# Fitting a helical minibinder to V-type ATP synthase subunit F

A phenylalanine stands out on one helix of V-type ATP synthase subunit F from Candidatus Thermoplasmatota, where both helices of the starting 66-residue minibinder meet it. All structures here are computed, and each effect on binding is a model's estimate, not a measurement.

Target sequence: MKVVVIGDEDTAALFRFAGAGEVIVADEDVGEKFDKVVEDGEVAIVLITERVADKIARKIEKVKLQRELPVIVEIPDKKGKAEGREDSVEKLVKRAVGVEV

Starting binder: MSKKEKRRLALEKAALKYWEKSKELMRIYNELGPDNQEEVAKYREELLAEAQKEFDEADEEWRKLQ

Predicted starting complex, target first:
């Protein structure tokens, strides 16, 4: 089972410091890099910052509809939650603990 | 909840644990500073081992829920 992190340089530095999984710094070709991660077949989890995820939202939606893996988790970056955006982590936590009614 | 939803949730829980452990490590690094790199490295190893265990457990749950 493999974890990949996709985000800005500050997020990449955080996860490189933590030393777990592969870390990809998002740039102009992040969509192509995301596609390669999905096609890897060994990647179970993608952690991607919300601002980067917004840039490739259609690709992410397609993956969620077409595949069971990888599971894509959107996280805030150091700038915090984007204005008007629902807190993706809070929503996932609620789902994980079974609080949805 | 469907089998697909349960499998997805197990991996999502593992991802959240990984993210929480990474933030905790950053906080510890900031508190200890660069002069305590050996202690930070030891704590990093402990947190990574714990995160790996969480992923292994999620993978096992995934296989059981097929």
């Amino acid at each position: 089972m493999k974890v990949v992190v996709i985000g800005d340089e500050d997020t990449a530095a955080l996860f490189r410091f933590a030393g777990a999984g592969e870390v990809i710094v998002a740039d102009e070709d992040v969509g192509e890099k995301f596609d390669k991660v999905v096609e890897d077949g060994e990647v179970a989890i993608v952690l991607i910052t919300e601002r980067v995820a917004d840039k490739i939202a259609r690709k992410i939606e397609k993956v969620k509809l077409q595949r069971e893996l990888p599971v894509i988790v959107e996280i805030p970056d150091k700038k915090g939650k984007a204005e008007g955006r629902e807190d993706s982590v809070e929503k996932l936590v609620k789902r994980a603990v079974g609080v949805e009614v | 909840m469907s089998k697909k939803e349960k499998r997805r949730l197990a991996l999502e829980k593992a991802a959240l644990k990984y993210w929480e452990k990474s933030k905790e490590l950053m906080r510890i690094y900031n508190e200890l500073g660069p002069d305590n790199q050996e202690e930070v490295a030891k704590y990093r190893e402990e947190l990574l081992a714990e995160a790996q265990k969480e992923f292994d457990e999620a993978d096992e749950e995934w296989r059981k829920l097929q």

That target residue, Phe17, borders a largely nonpolar site that includes the strand residues Val3, Ile45 and Val71, a loop carrying Glu68 and Leu69, and a helix bearing Val89 to Ala96. Every substitution is made in the binder, starting from the current lead.

## Trial 1: Leu16 to Lys

Changing Leu16 to Lys on helix 1 lowers predicted affinity. The leucine rests against target Leu92 and Val93, whereas the variant cannot be placed reliably. A charge is probably unwelcome on this nonpolar patch.

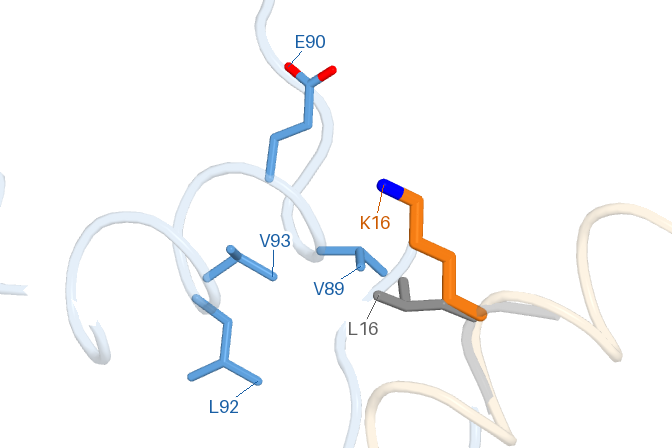
Leu16 to Lys near target Leu92 and Val93, with the old side chain gray, the new one orange and target residues blue. Only one of the repeated predictions is pictured each time, with dashes for its possible hydrogen bonds; the description keeps to bonds found in a majority of the models.

## Trial 2: Leu11 to Tyr

With Leu11 to Tyr on helix 1, the design ranks better and becomes the current lead. Leucine reaches only target Val71, while tyrosine adds Ala44, Ile45 and Leu69. The broad ring appears to fill space between the strands and the loop.

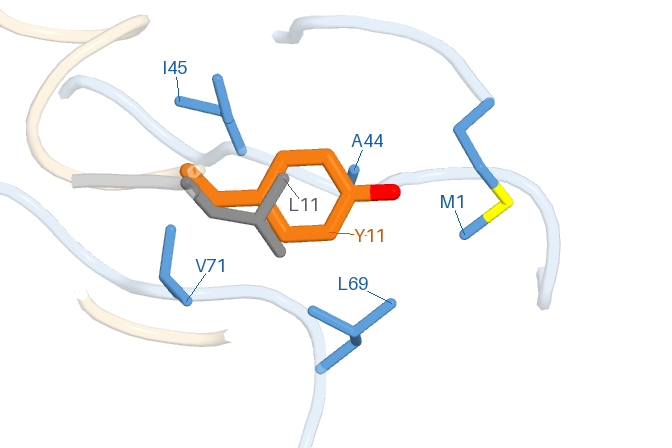
Leu11 to Tyr beside target Ala44, Ile45, Leu69 and Val71.

## Trial 3: Glu12 to Gln

Glu12 to Gln on helix 1 ranks worse. Glutamate lies against target Val71 and Leu92 and forms a salt bridge with Arg95, but glutamine keeps only Val71. Since the two are similar in size, the lost charge is the likely cause.

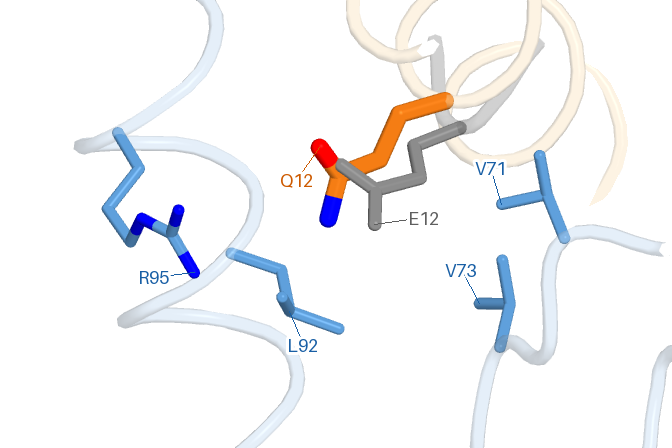
Glu12 to Gln with target Val71, Leu92 and Arg95.

## Trial 4: Leu9 to Tyr, Leu25 to Phe, Met26 to Leu

When Leu9 to Tyr, Leu25 to Phe and Met26 to Leu are combined on helix 1, predicted affinity falls sharply. In the current lead, Leu9 meets target Arg95 and Ala96, Leu25 meets Phe17 and Ala18, and Met26 meets Leu14. The variant has no dependable pose, so contacts cannot identify the cause.

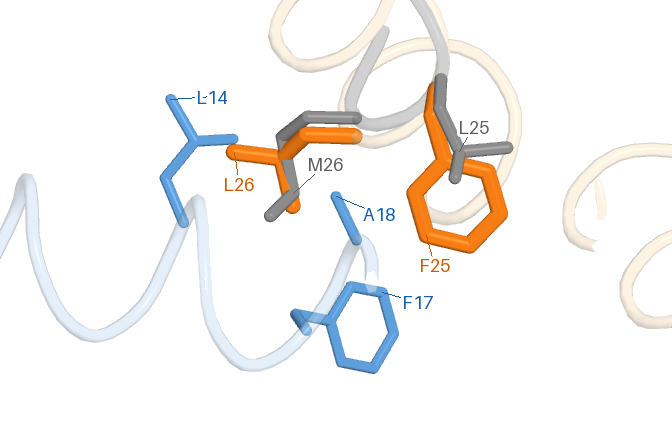
Met26 to Leu and Leu25 to Phe near target Leu14, Phe17 and Ala18.

## Trial 5: Arg7 to Phe, Val40 to Ile, Leu48 to Met

Arg7 to Phe on helix 1, with Val40 to Ile and Leu48 to Met on helix 2, ranks far better, and all three carry forward. Phe7 trades a salt bridge with target Glu68 for packing against Glu68 and Leu69. Met48 keeps target Ala18 and adds Ala20, while position 40 only grazes Phe17 either way. Wider nonpolar coverage may explain the gain, though no substitution is isolated.

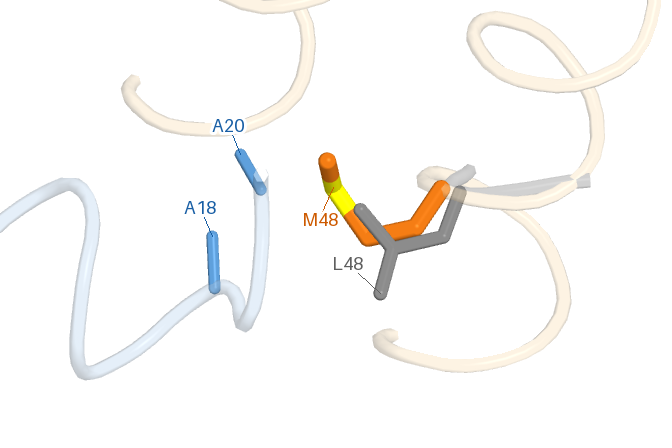
Leu48 to Met beside target Ala18 and Ala20.

## Trial 6: Tyr18 to Phe, Ser22 to Met, Leu25 to Phe

Together, Tyr18 to Phe, Ser22 to Met and Leu25 to Phe rank far worse. These helix 1 positions cover target Val3, Leu14, Phe15, Phe17, Ala18 and Ala20 in the current lead, but the variant's placement is uncertain. Extra bulk at 22 and 25 may crowd the target helix.

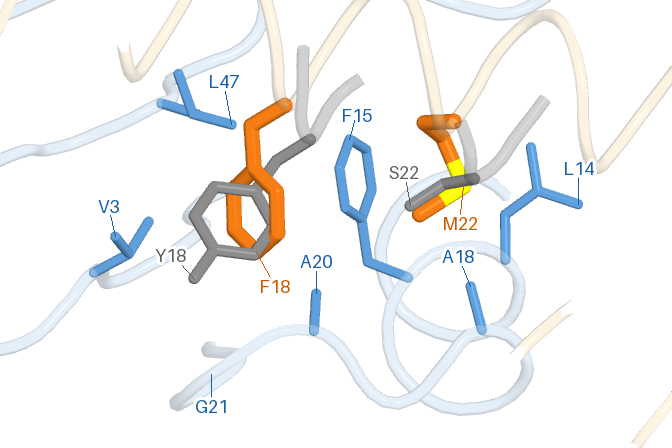
Ser22 to Met and Tyr18 to Phe near target Val3, Leu14, Phe15 and Ala20.

## Trial 7: Lys3 to Glu, Tyr18 to Leu, Trp62 to Tyr

After Lys3 to Glu, Tyr18 to Leu and Trp62 to Tyr, predicted affinity rises, and the set joins the current lead. Leu18 gives up target Val3, keeps Ala20 and gains Phe15 and Leu47, perhaps because a branched side chain fits this hollow better. On helix 2, Tyr62 keeps target Leu69 but loses Glu68. Position 3 has no lasting contact in either form. The credit belongs to the set.

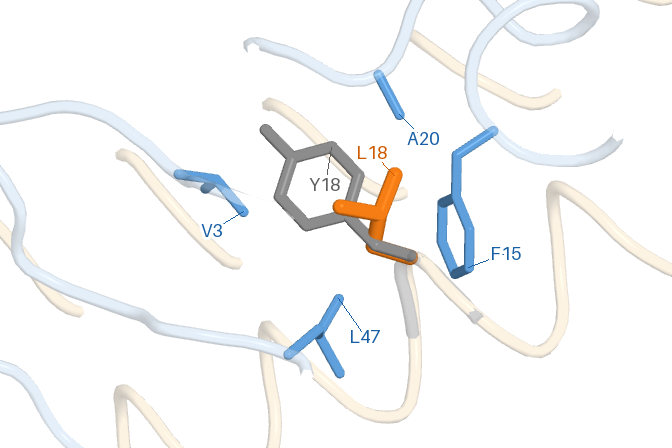
Tyr18 to Leu among target Val3, Phe15, Ala20 and Leu47.

## Trial 8: Trp19 to Asn

Trp19 to Asn on helix 1 brings a large fall in predicted affinity. Tryptophan spans target Phe15, Ile75, Pro76 and Val89. Asparagine instead touches Val73 and hydrogen-bonds to the Glu74 backbone, and the binder shifts, with its Phe7 losing the target loop. The new bond apparently cannot replace the ring's nonpolar surface.

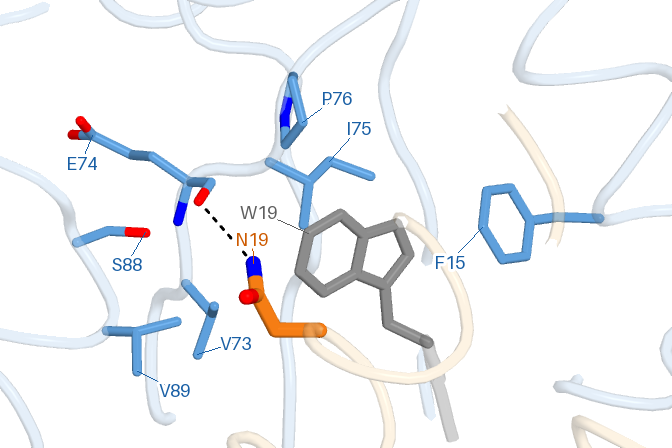
Trp19 to Asn with target Phe15, Val73, Glu74, Ile75, Pro76 and Val89.

## Trial 9: Glu12 to Met, Leu16 to Ile, Leu25 to Trp

The variant with Glu12 to Met, Leu16 to Ile and Leu25 to Trp ranks far worse. Met12 loses target Val73 and the Arg95 salt bridge, Ile16 exchanges target Leu92 for Val93, and Trp25 finds no new partner. The missing bridge plausibly contributes, as in trial 3.

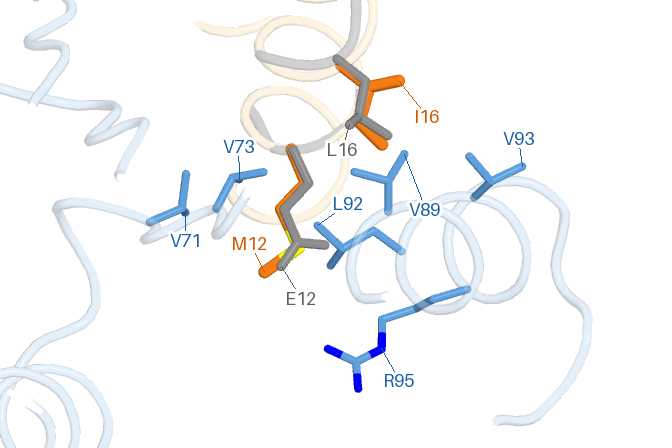
Glu12 to Met and Leu16 to Ile near target Val73, Leu92, Val93 and Arg95.

## Trial 10: Lys4 to Ser, Ser22 to Val, Leu25 to Met

With Lys4 to Ser, Ser22 to Val and Leu25 to Met on helix 1, predicted affinity falls. Positions 22 and 25 keep their partners, but Ser4 merely brushes target Glu68, where lysine forms a salt bridge. Binder Glu12 also loses its bridge to target Arg95, so poorer charge pairing may be responsible.

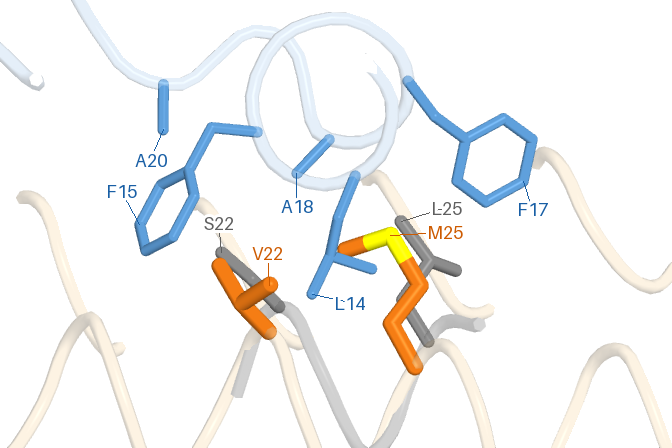
Ser22 to Val and Leu25 to Met against target Leu14, Phe15, Phe17 and Ala18.

## Trial 11: Lys23 to Leu, Arg44 to Phe, Tyr62 to Ile

Lys23 to Leu, Arg44 to Phe and Tyr62 to Ile jointly rank far worse, leaving no trustworthy pose. Arg44, on helix 2, donates a hydrogen bond to the target Phe17 backbone, which a phenylalanine side chain cannot do. That loss could matter, as could removing the Tyr62 ring from target Leu69. Lys23 only skims target Leu14.

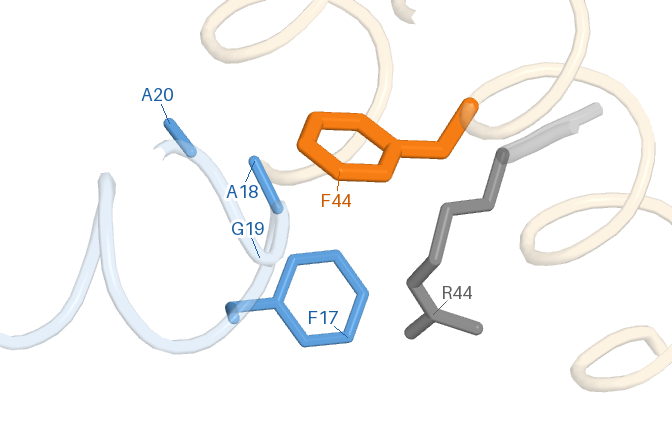
Arg44 to Phe near target Phe17 and Ala18, with the variant laid onto the earlier design's pose.

## Trial 12: Tyr11 to Leu, Ala15 to Met, Asp59 to Val

Combining Tyr11 to Leu, Ala15 to Met and Asp59 to Val cuts predicted affinity steeply, and the binder's position becomes uncertain. The first substitution reverses trial 2. Ala15, on helix 1, sits against target Ile45, Leu47 and Val73, where methionine may lack room. Asp59, on helix 2, touches target Met1 in the current lead.

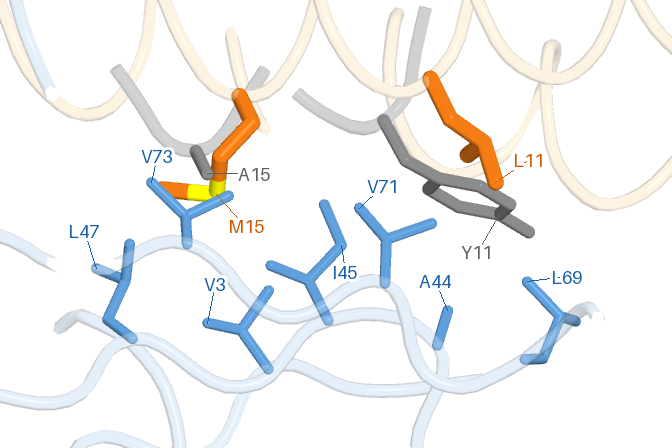
Tyr11 to Leu and Ala15 to Met over target Ile45, Leu47, Val71 and Val73.

## Trial 13: Lys23 to Leu

Alone, Lys23 to Leu on helix 1 ranks about the same and is not kept. Leucine turns a glancing contact with target Leu14 into packing, without evident benefit. This suggests that the fall in trial 11 involves position 44, position 62 or both.

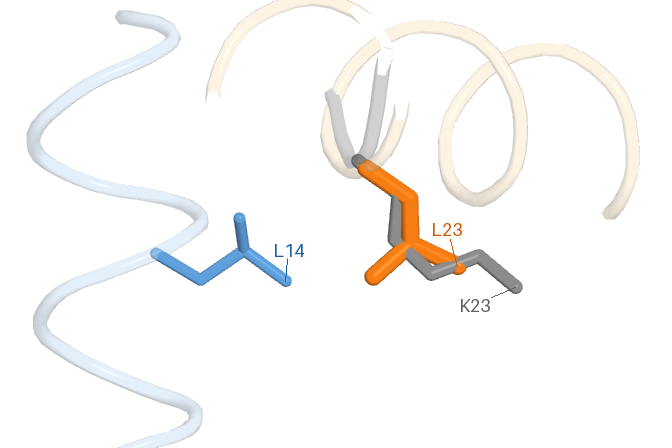
Lys23 to Leu beside target Leu14.

## Trial 14: Ser22 to Arg, Phe55 to Ala, Asp59 to Tyr

Ser22 to Arg, Phe55 to Ala and Asp59 to Tyr give a design that ranks far worse and cannot be placed confidently. Phe55, on helix 2, covers target Met1, Lys2, Val3, Ala44 and Ile45, so alanine probably leaves a gap. Arginine near target Leu14 and Phe15, or tyrosine near Met1, could also fit poorly.

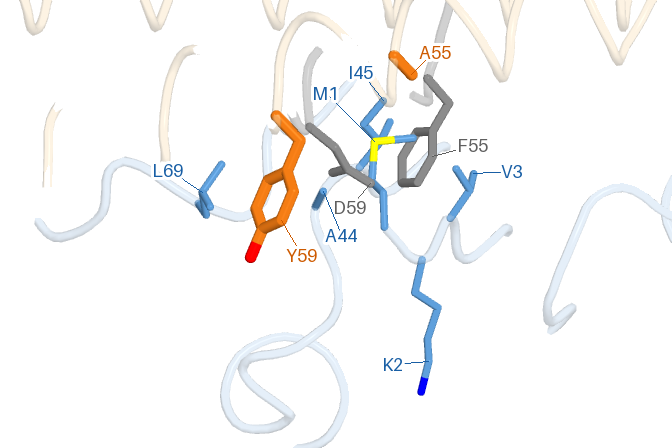
Phe55 to Ala and Asp59 to Tyr near target Met1, Val3 and Ile45.

## Trial 15: Lys4 to His, Phe7 to Arg, Arg8 to Tyr

With Lys4 to His, Phe7 to Arg and Arg8 to Tyr early in helix 1, predicted affinity falls greatly. The salt bridge to target Glu68 passes from position 4 to Arg7, which loses Leu69. Tyr8 keeps target Val71 and hydrogen-bonds to the Ile72 backbone, but binder Leu9 and Glu12 lose packing. The polar additions seem not to repay the nonpolar losses.

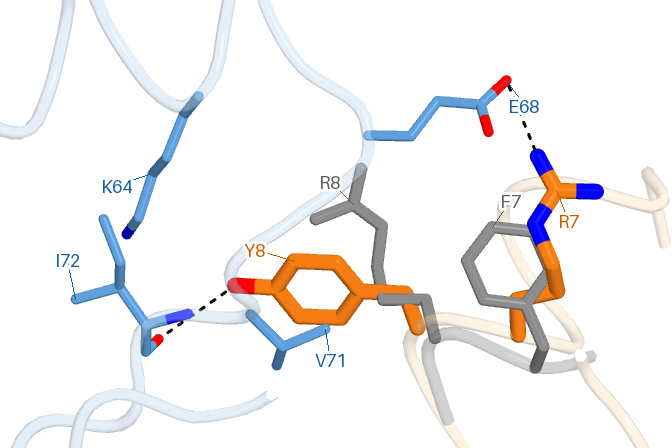
Arg8 to Tyr and Phe7 to Arg near target Glu68, Val71 and Ile72, with the old binder laid onto the new pose.

## Trial 16: Tyr11 to Ala, Ala15 to Ser, Arg44 to Lys

The set of Tyr11 to Ala, Ala15 to Ser and Arg44 to Lys ranks far worse. Ala11 retains only target Ile45, Ser15 loses that same residue, and the binder moves. Lys44 preserves the bond to the target Phe17 backbone, so the helix 1 changes are the likelier cause.

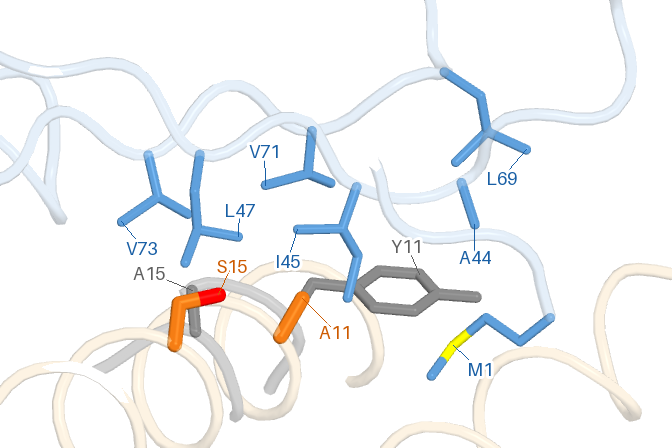
Tyr11 to Ala and Ala15 to Ser with target Ile45, Leu47, Leu69 and Val71.

## Trial 17: Glu12 to Gln, Leu16 to Arg, Tyr62 to Phe

Following Glu12 to Gln, Leu16 to Arg and Tyr62 to Phe, predicted affinity falls sharply. Gln12 again keeps only target Val71, and Arg16 finds no steady partner where leucine meets target Val89 and Leu92. Phe62 adds target Met1, apparently too little to offset changes resembling those in trials 1 and 3.

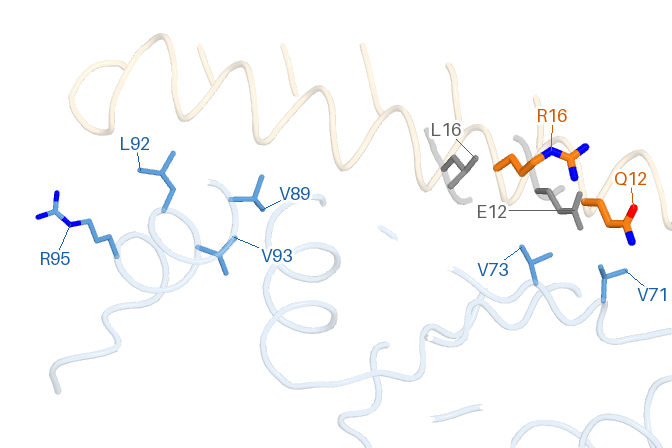
Glu12 to Gln and Leu16 to Arg near target Val71, Val89, Leu92 and Arg95.

## What this target wants

The best design comes from trial 7 and ranks far better than the start, with a confidently predicted interface. It carries Lys3 to Glu, Arg7 to Phe, Leu11 to Tyr, Tyr18 to Leu, Val40 to Ile, Leu48 to Met and Trp62 to Tyr.

Final binder: MSEKEKFRLAYEKAALKLWEKSKELMRIYNELGPDNQEEIAKYREELMAEAQKEFDEADEEYRKLQ

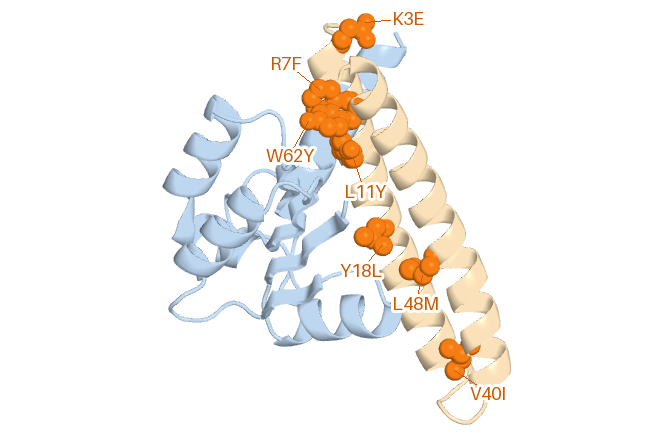
The final complex, with the target pale blue, the binder pale orange and side chains that differ from the start as orange spheres.

The predictions favor a broad nonpolar binder face supported by specific salt bridges. Single substitutions give the clearest evidence, supporting tyrosine at 11 over the target strands, tryptophan at 19 against target Ile75 and Pro76, leucine at 16 against target Leu92, and glutamate at 12 opposite target Arg95.

Grouped substitutions give less certain support for Phe7 on the target loop, Leu18, Met48 and Phe55 on nonpolar surface, small side chains at 15 and 22, Lys4 beside target Glu68, and a hydrogen-bond donor at 44 for the target Phe17 backbone.

The predictions disfavor a positive charge at 16, a neutral residue at 12, and small replacements for the rings at 11 and 19. Replacing Leu25 also deserves caution, since every such variant ranks lower, although each carries other substitutions.